# A nanobody on an actinomycete carrier domain

The starting design was a nanobody modelled against a carrier domain-containing protein from Actinomycetes, sitting on a largely helical face. Every structure and binding effect described here was computed, not measured.

Target sequence: MENVTSVLDATLRAKIKSLVCEALRAEPGTVTLTSHFVDDHAADSLQFIDVLTSIERECDVLIDPQEMSRMTTLGGIYAVVAEAR

Starting nanobody: QVQLVESGGGLVQAGGSLKVSCAASGRTSRIWAMAWFRQAPGKEREFVSGILWNVISEYADSVKGRFTISRDNTKNTVSLQMDSLKPEDTAVYYCAASTRRYFSLPRRESYNYWGQGTQVTVSS

Numbering runs sequentially along each chain, not by an antibody scheme. The binder's W32, in CDR1, lay against target L52, D64, P65 and M68. CDR2 covered target F48, I49 and M68 and hydrogen-bonded to S45 and S69. CDR3 rested on target S45, I49 and T53, with the binder's R101 forming a salt bridge to target E56.

Each mutant was built on the running best and compared with it. All changes were in the binder.

## CDR2 and CDR3 around target I49

L52→Q/Y102→F was predicted to bind far more weakly. The binder's L52 had lain against target F48, I49 and M68, and Y102 against T53. The mutant could not be placed reliably, so its contacts were unknown. A polar amide may have suited that greasy patch poorly, though Y102 also lost its hydroxyl.

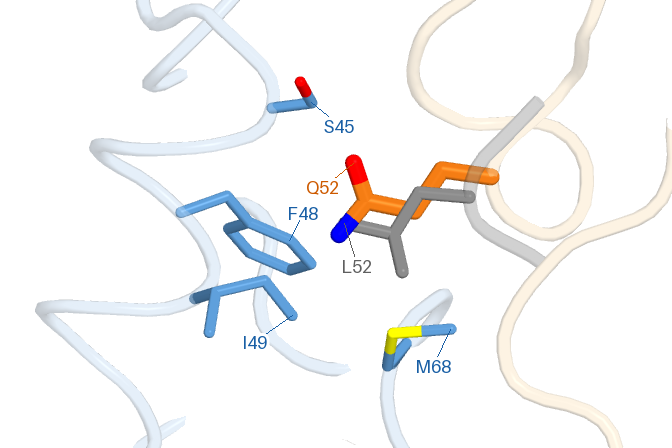
L52→Q beside target S45, F48, I49 and M68, with the old side chain gray, the new one orange and target residues blue. Here and below, any dashes link polar atoms that lie close in one sampled model; the discussion ignores those that don't recur across predictions.

N54→D/F103→L was predicted to bind more tightly and became the running best. Aspartate kept the hydrogen bond to target S69, and leucine took over the contact with I49, while the binder's W32 lost touch with D64. With both changed residues keeping their partners, the contacts did not explain the gain.

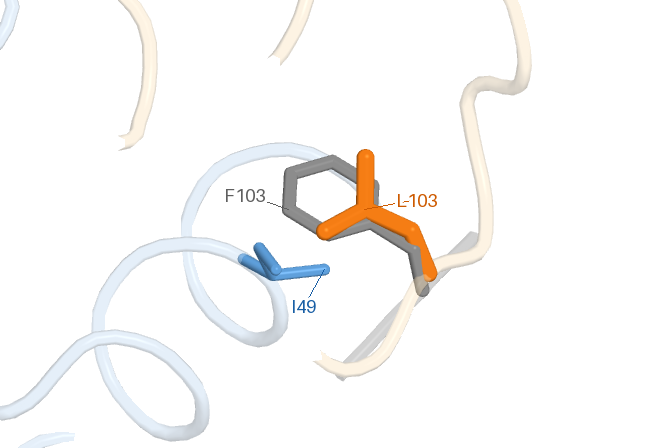
F103→L next to target I49.

For L52→I/R101→S, predicted binding weakened. Isoleucine still met target F48 and I49 but exchanged M68 for S45. Serine gave up arginine's salt bridge to E56 and its hydrogen bond to the I63 backbone, and hardly reached the target. The binder's W32 picked up I49 and E56, apparently too little to compensate.

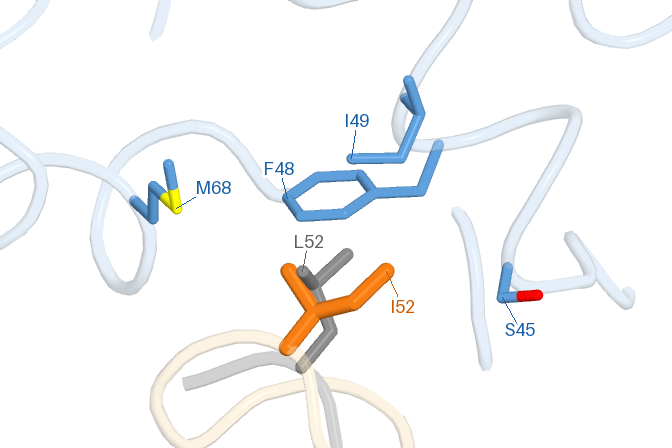
L52→I among target S45, F48, I49 and M68.

## The flanks and the CDR3 contact

I31→R/L105→I gave much weaker predicted binding. The binder's I31 had only grazed target P65, while L105 had rested on S45. No dependable pose emerged, leaving it unclear whether the added charge or the altered branching mattered.

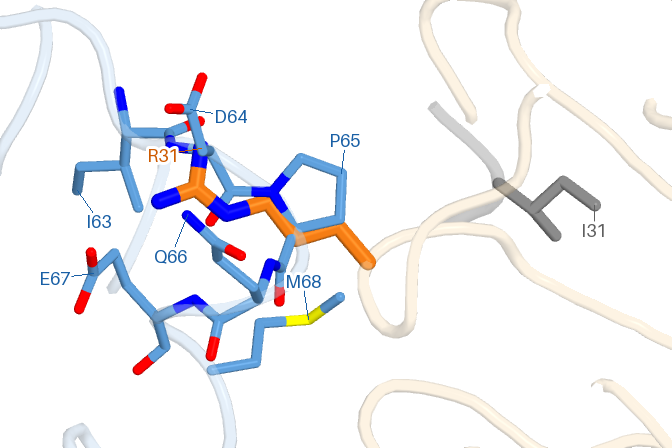
I31→R laid onto the earlier design's pose, near target I63 to M68.

D54→N/L103→H was also predicted to bind far more weakly. The restored asparagine only brushed target S69. Histidine left I49 and scarcely met L46, and the binder's V55 lost F48. Since N54 had hydrogen-bonded to S69 in the starting design, suspicion fell on the polar ring, a less natural partner for isoleucine.

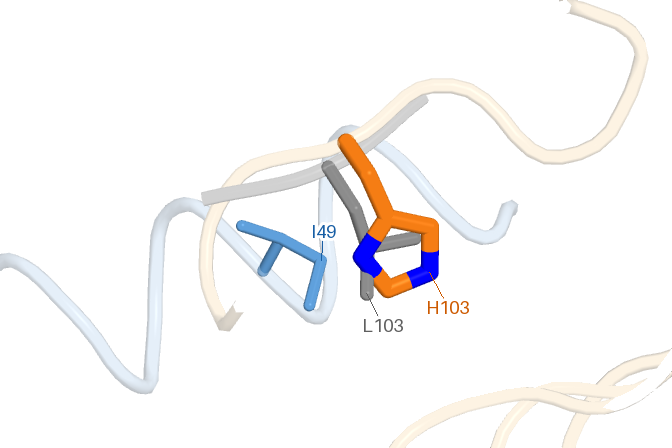
L103→H beside target I49.

## CDR2 along target P65 to S69

W53→N/R101→I was predicted to bind more tightly and became the running best, with D54 and L103 carried forward. Tryptophan had covered target P65, Q66 and M68 and hydrogen-bonded to S69. Asparagine kept M68 and bonded to the P65 backbone. At 101, isoleucine replaced the links to E56 and I63 with packing against target L52 and T53.

Elsewhere, the binder's W32 gained I63 and V55 gained S69, while D54 lost its hydrogen bond. The salt bridge thus seemed dispensable when nonpolar contact took its place, although neither change could be credited alone.

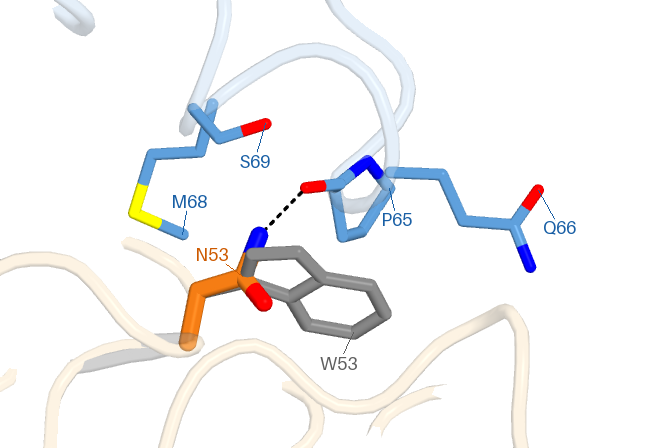
W53→N beside target P65, Q66, M68 and S69.

R30→S/N53→Y left predicted binding about the same, and the running best stood. The binder's residue 30 only skimmed target P65 in either form. Tyrosine gave up the backbone hydrogen bond but spread over P65, Q66 and M68, perhaps an even trade.

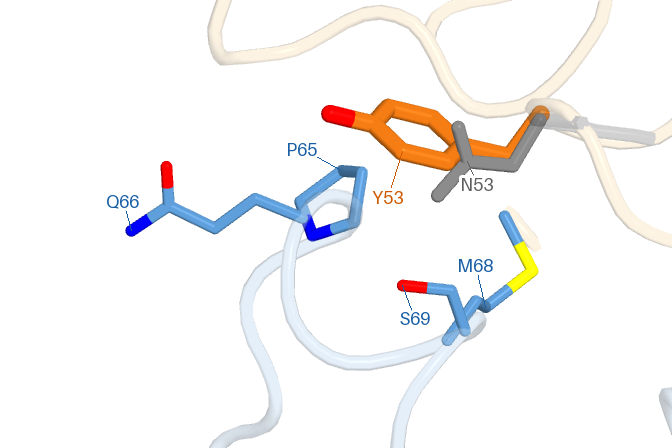
N53→Y with target P65, Q66, M68 and S69.

N53→Y/D54→S was predicted to bind more weakly. Tyrosine packed as before, serine was as marginal to target S69 as aspartate had been, and the binder's V55 lost S69. Because tyrosine had been tolerated alongside R30→S, the comparison pointed tentatively to the loss of D54, despite its scant contact.

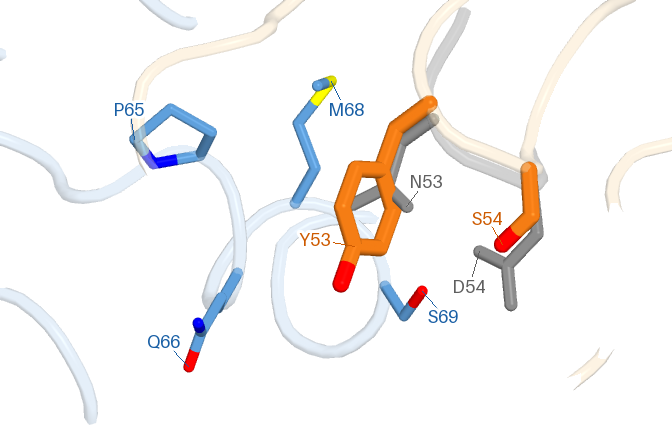
N53→Y/D54→S near target P65, Q66, M68 and S69.

## The neighbourhood of target F48 and I49

With I56→L/L103→N, predicted binding became much weaker. Leucine at 56 kept target V38 and S45 but swapped F48 for D44, and asparagine at 103 made only glancing contact with I49. The binder's E58 gained a hydrogen bond to the S45 backbone, which presumably could not offset the lost hydrophobic packing.

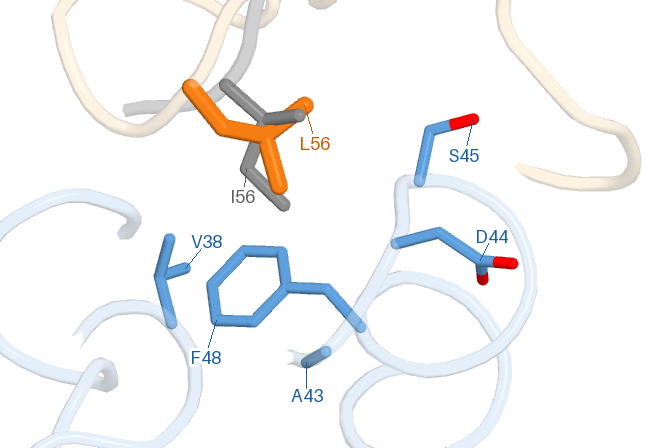
I56→L among target V38, A43, D44, S45 and F48.

N53→F/V55→M was predicted to bind far more weakly. Phenylalanine lay on target Q66 and M68 without the bond to P65. Methionine kept valine's partners, F48, M68, S69 and T72, and the binder's W32 gained target L52. The contacts hardly accounted for so large a drop, though the longer methionine may have fitted less well.

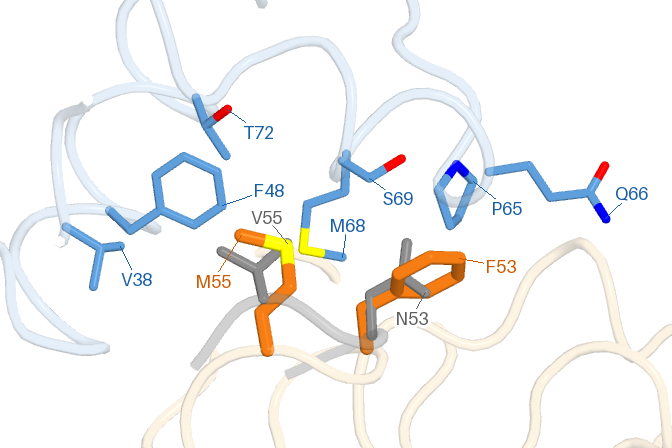
N53→F/V55→M with target V38, F48, P65, Q66, M68, S69 and T72.

R30→S/L103→G brought a large fall in predicted binding. Serine stayed at the fringe of target P65. Glycine, lacking a side chain, barely approached L46 and I49, and the binder's neighbouring Y102 lost T53. As R30→S had appeared in a neutral mutant, the missing leucine was the likelier cause, consistent with the histidine and asparagine mutants at 103.

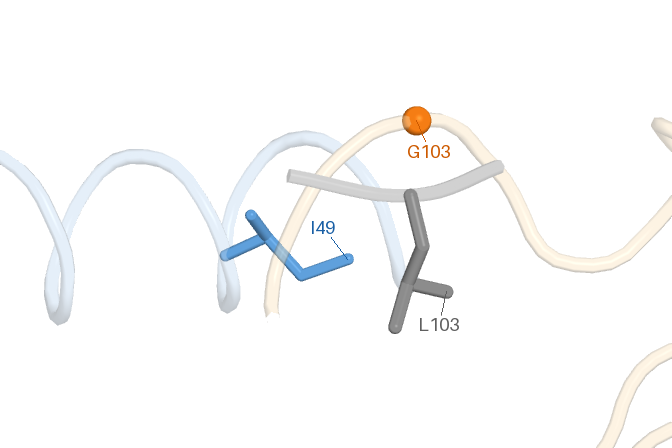
L103→G opposite target I49.

## CDR1 and CDR2 around target M68

W32→I/I56→N was predicted to bind much more weakly. The binder's W32 had spanned target I63, P65 and M68, and I56 had met V38, S45 and F48. No convincing pose was found. Shrinking one side chain and making the other polar could each have cost hydrophobic contact.

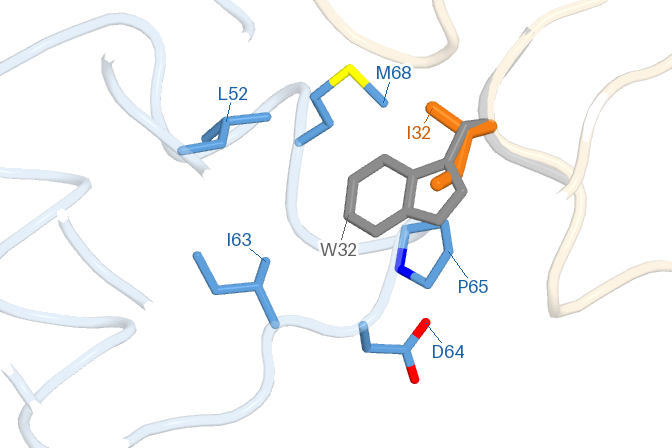
W32→I laid onto the earlier design's pose, with target L52, I63, D64, P65 and M68.

For S29→Y/W32→V, predicted binding was likewise far weaker, with no trustworthy placement. The binder's S29 had only brushed target D64, P65 and Q66. Valine, like isoleucine, probably could not cover the surface that tryptophan did, although crowding by the new tyrosine remained possible.

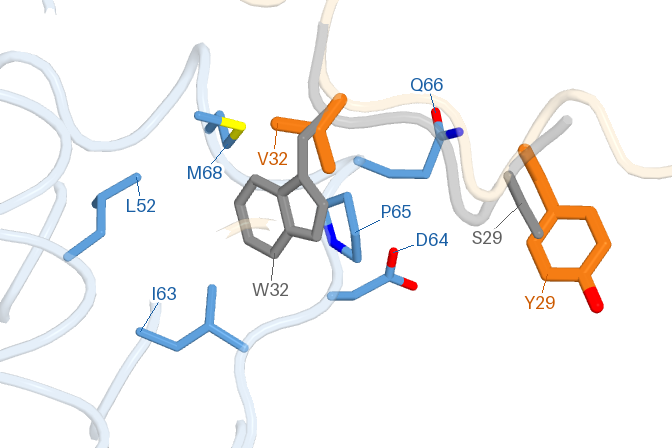
S29→Y/W32→V near target L52, I63 to Q66 and M68.

R30→S/N53→W was predicted to bind more weakly. Serine again stayed peripheral, while tryptophan covered target P65, Q66 and M68 without the backbone hydrogen bond. This differed from the neutral R30→S/N53→Y only at 53, so tyrosine was the better ring there, although both touched the same residues.

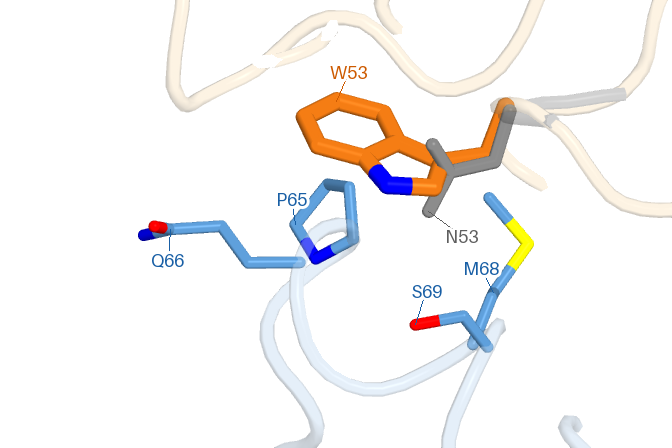
N53→W against target P65, Q66, M68 and S69.

L52→W/Y102→S led to far weaker predicted binding and an unresolved pose. The binder's L52 had nestled among target S45, F48, I49 and M68, where tryptophan may have been too bulky. Serine may also have been too short to replace tyrosine against T53.

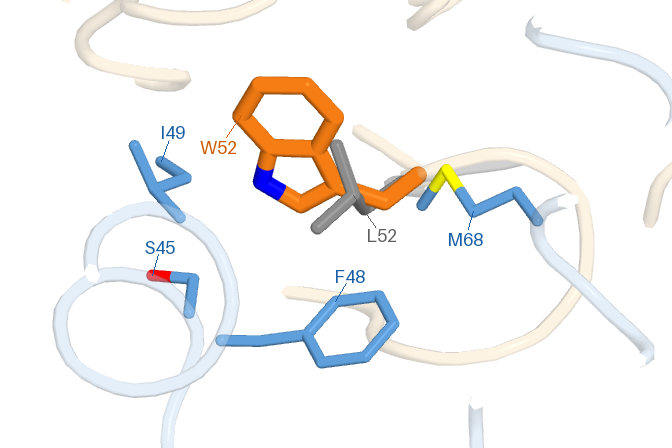
L52→W among target S45, F48, I49 and M68.

S29→T/L52→F was predicted to bind far more weakly too, and could not be positioned reliably. Threonine was a modest change at the binder's edge, so phenylalanine against target F48, I49 and M68 was the stronger suspect. Every mutant replacing the binder's L52 had lost ground, suggesting that the site needed leucine's shape as well as its hydrophobicity.

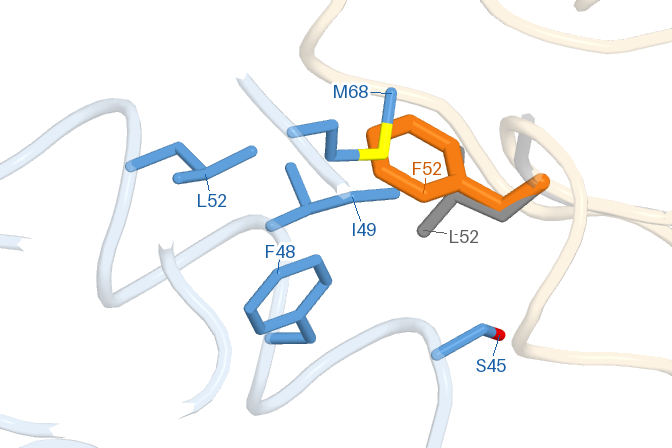
The binder's L52→F laid onto the earlier design's pose, with target S45, F48, I49, L52 and M68.

R30→S/N53→D gave much weaker predicted binding, again without a credible pose. The tyrosine and tryptophan mutants had shared R30→S, which implicated the aspartate. Unlike asparagine, its side chain could not donate a hydrogen bond to the target's P65 backbone, and it may have placed a charge against M68.

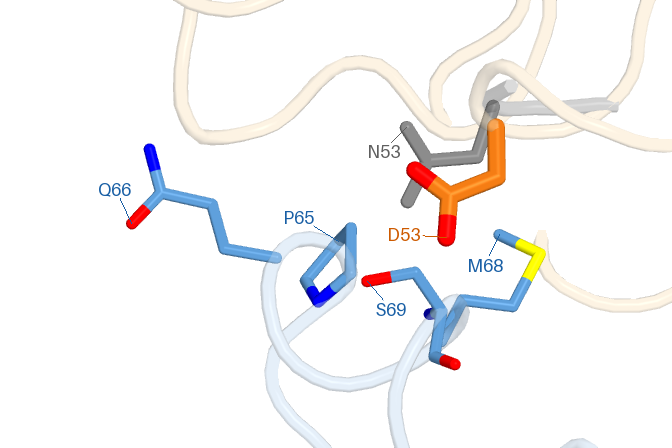
N53→D laid onto the earlier design's pose, beside target P65, Q66, M68 and S69.

## The whole interface

The overall best carried W53→N/N54→D/R101→I/F103→L. It was predicted to bind far more tightly than the starting design, with moderate confidence in the modelled interface.

Final nanobody: QVQLVESGGGLVQAGGSLKVSCAASGRTSRIWAMAWFRQAPGKEREFVSGILNDVISEYADSVKGRFTISRDNTKNTVSLQMDSLKPEDTAVYYCAASTRIYLSLPRRESYNYWGQGTQVTVSS

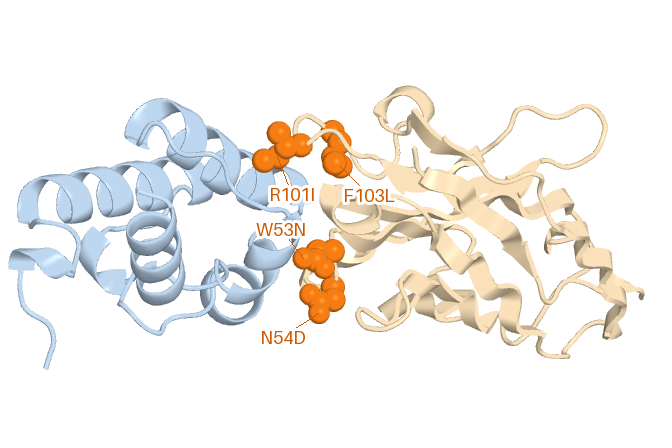
The final complex, with the target pale blue, the binder pale orange and side chains that differ from the start shown as orange spheres.

The predictions favored closely fitted nonpolar side chains over the target's F48, I49 and M68, supplied by the binder's L52, V55, I56 and L103. They also favored a broad W32 across target I63, P65 and M68, and I101 against target L52 and T53. The binder's Y102 on T53, and E58 and L105 at S45, completed the interface. At binder position 53, asparagine bonded to the P65 backbone, with tyrosine a possible alternative, and aspartate seemed preferable at 54.

The predictions disfavored polar or aromatic replacements at binder position 52, smaller residues at 32, polar residues or glycine at 103, and aspartate at 53. Because changes came in pairs, most of these preferences remained inferences.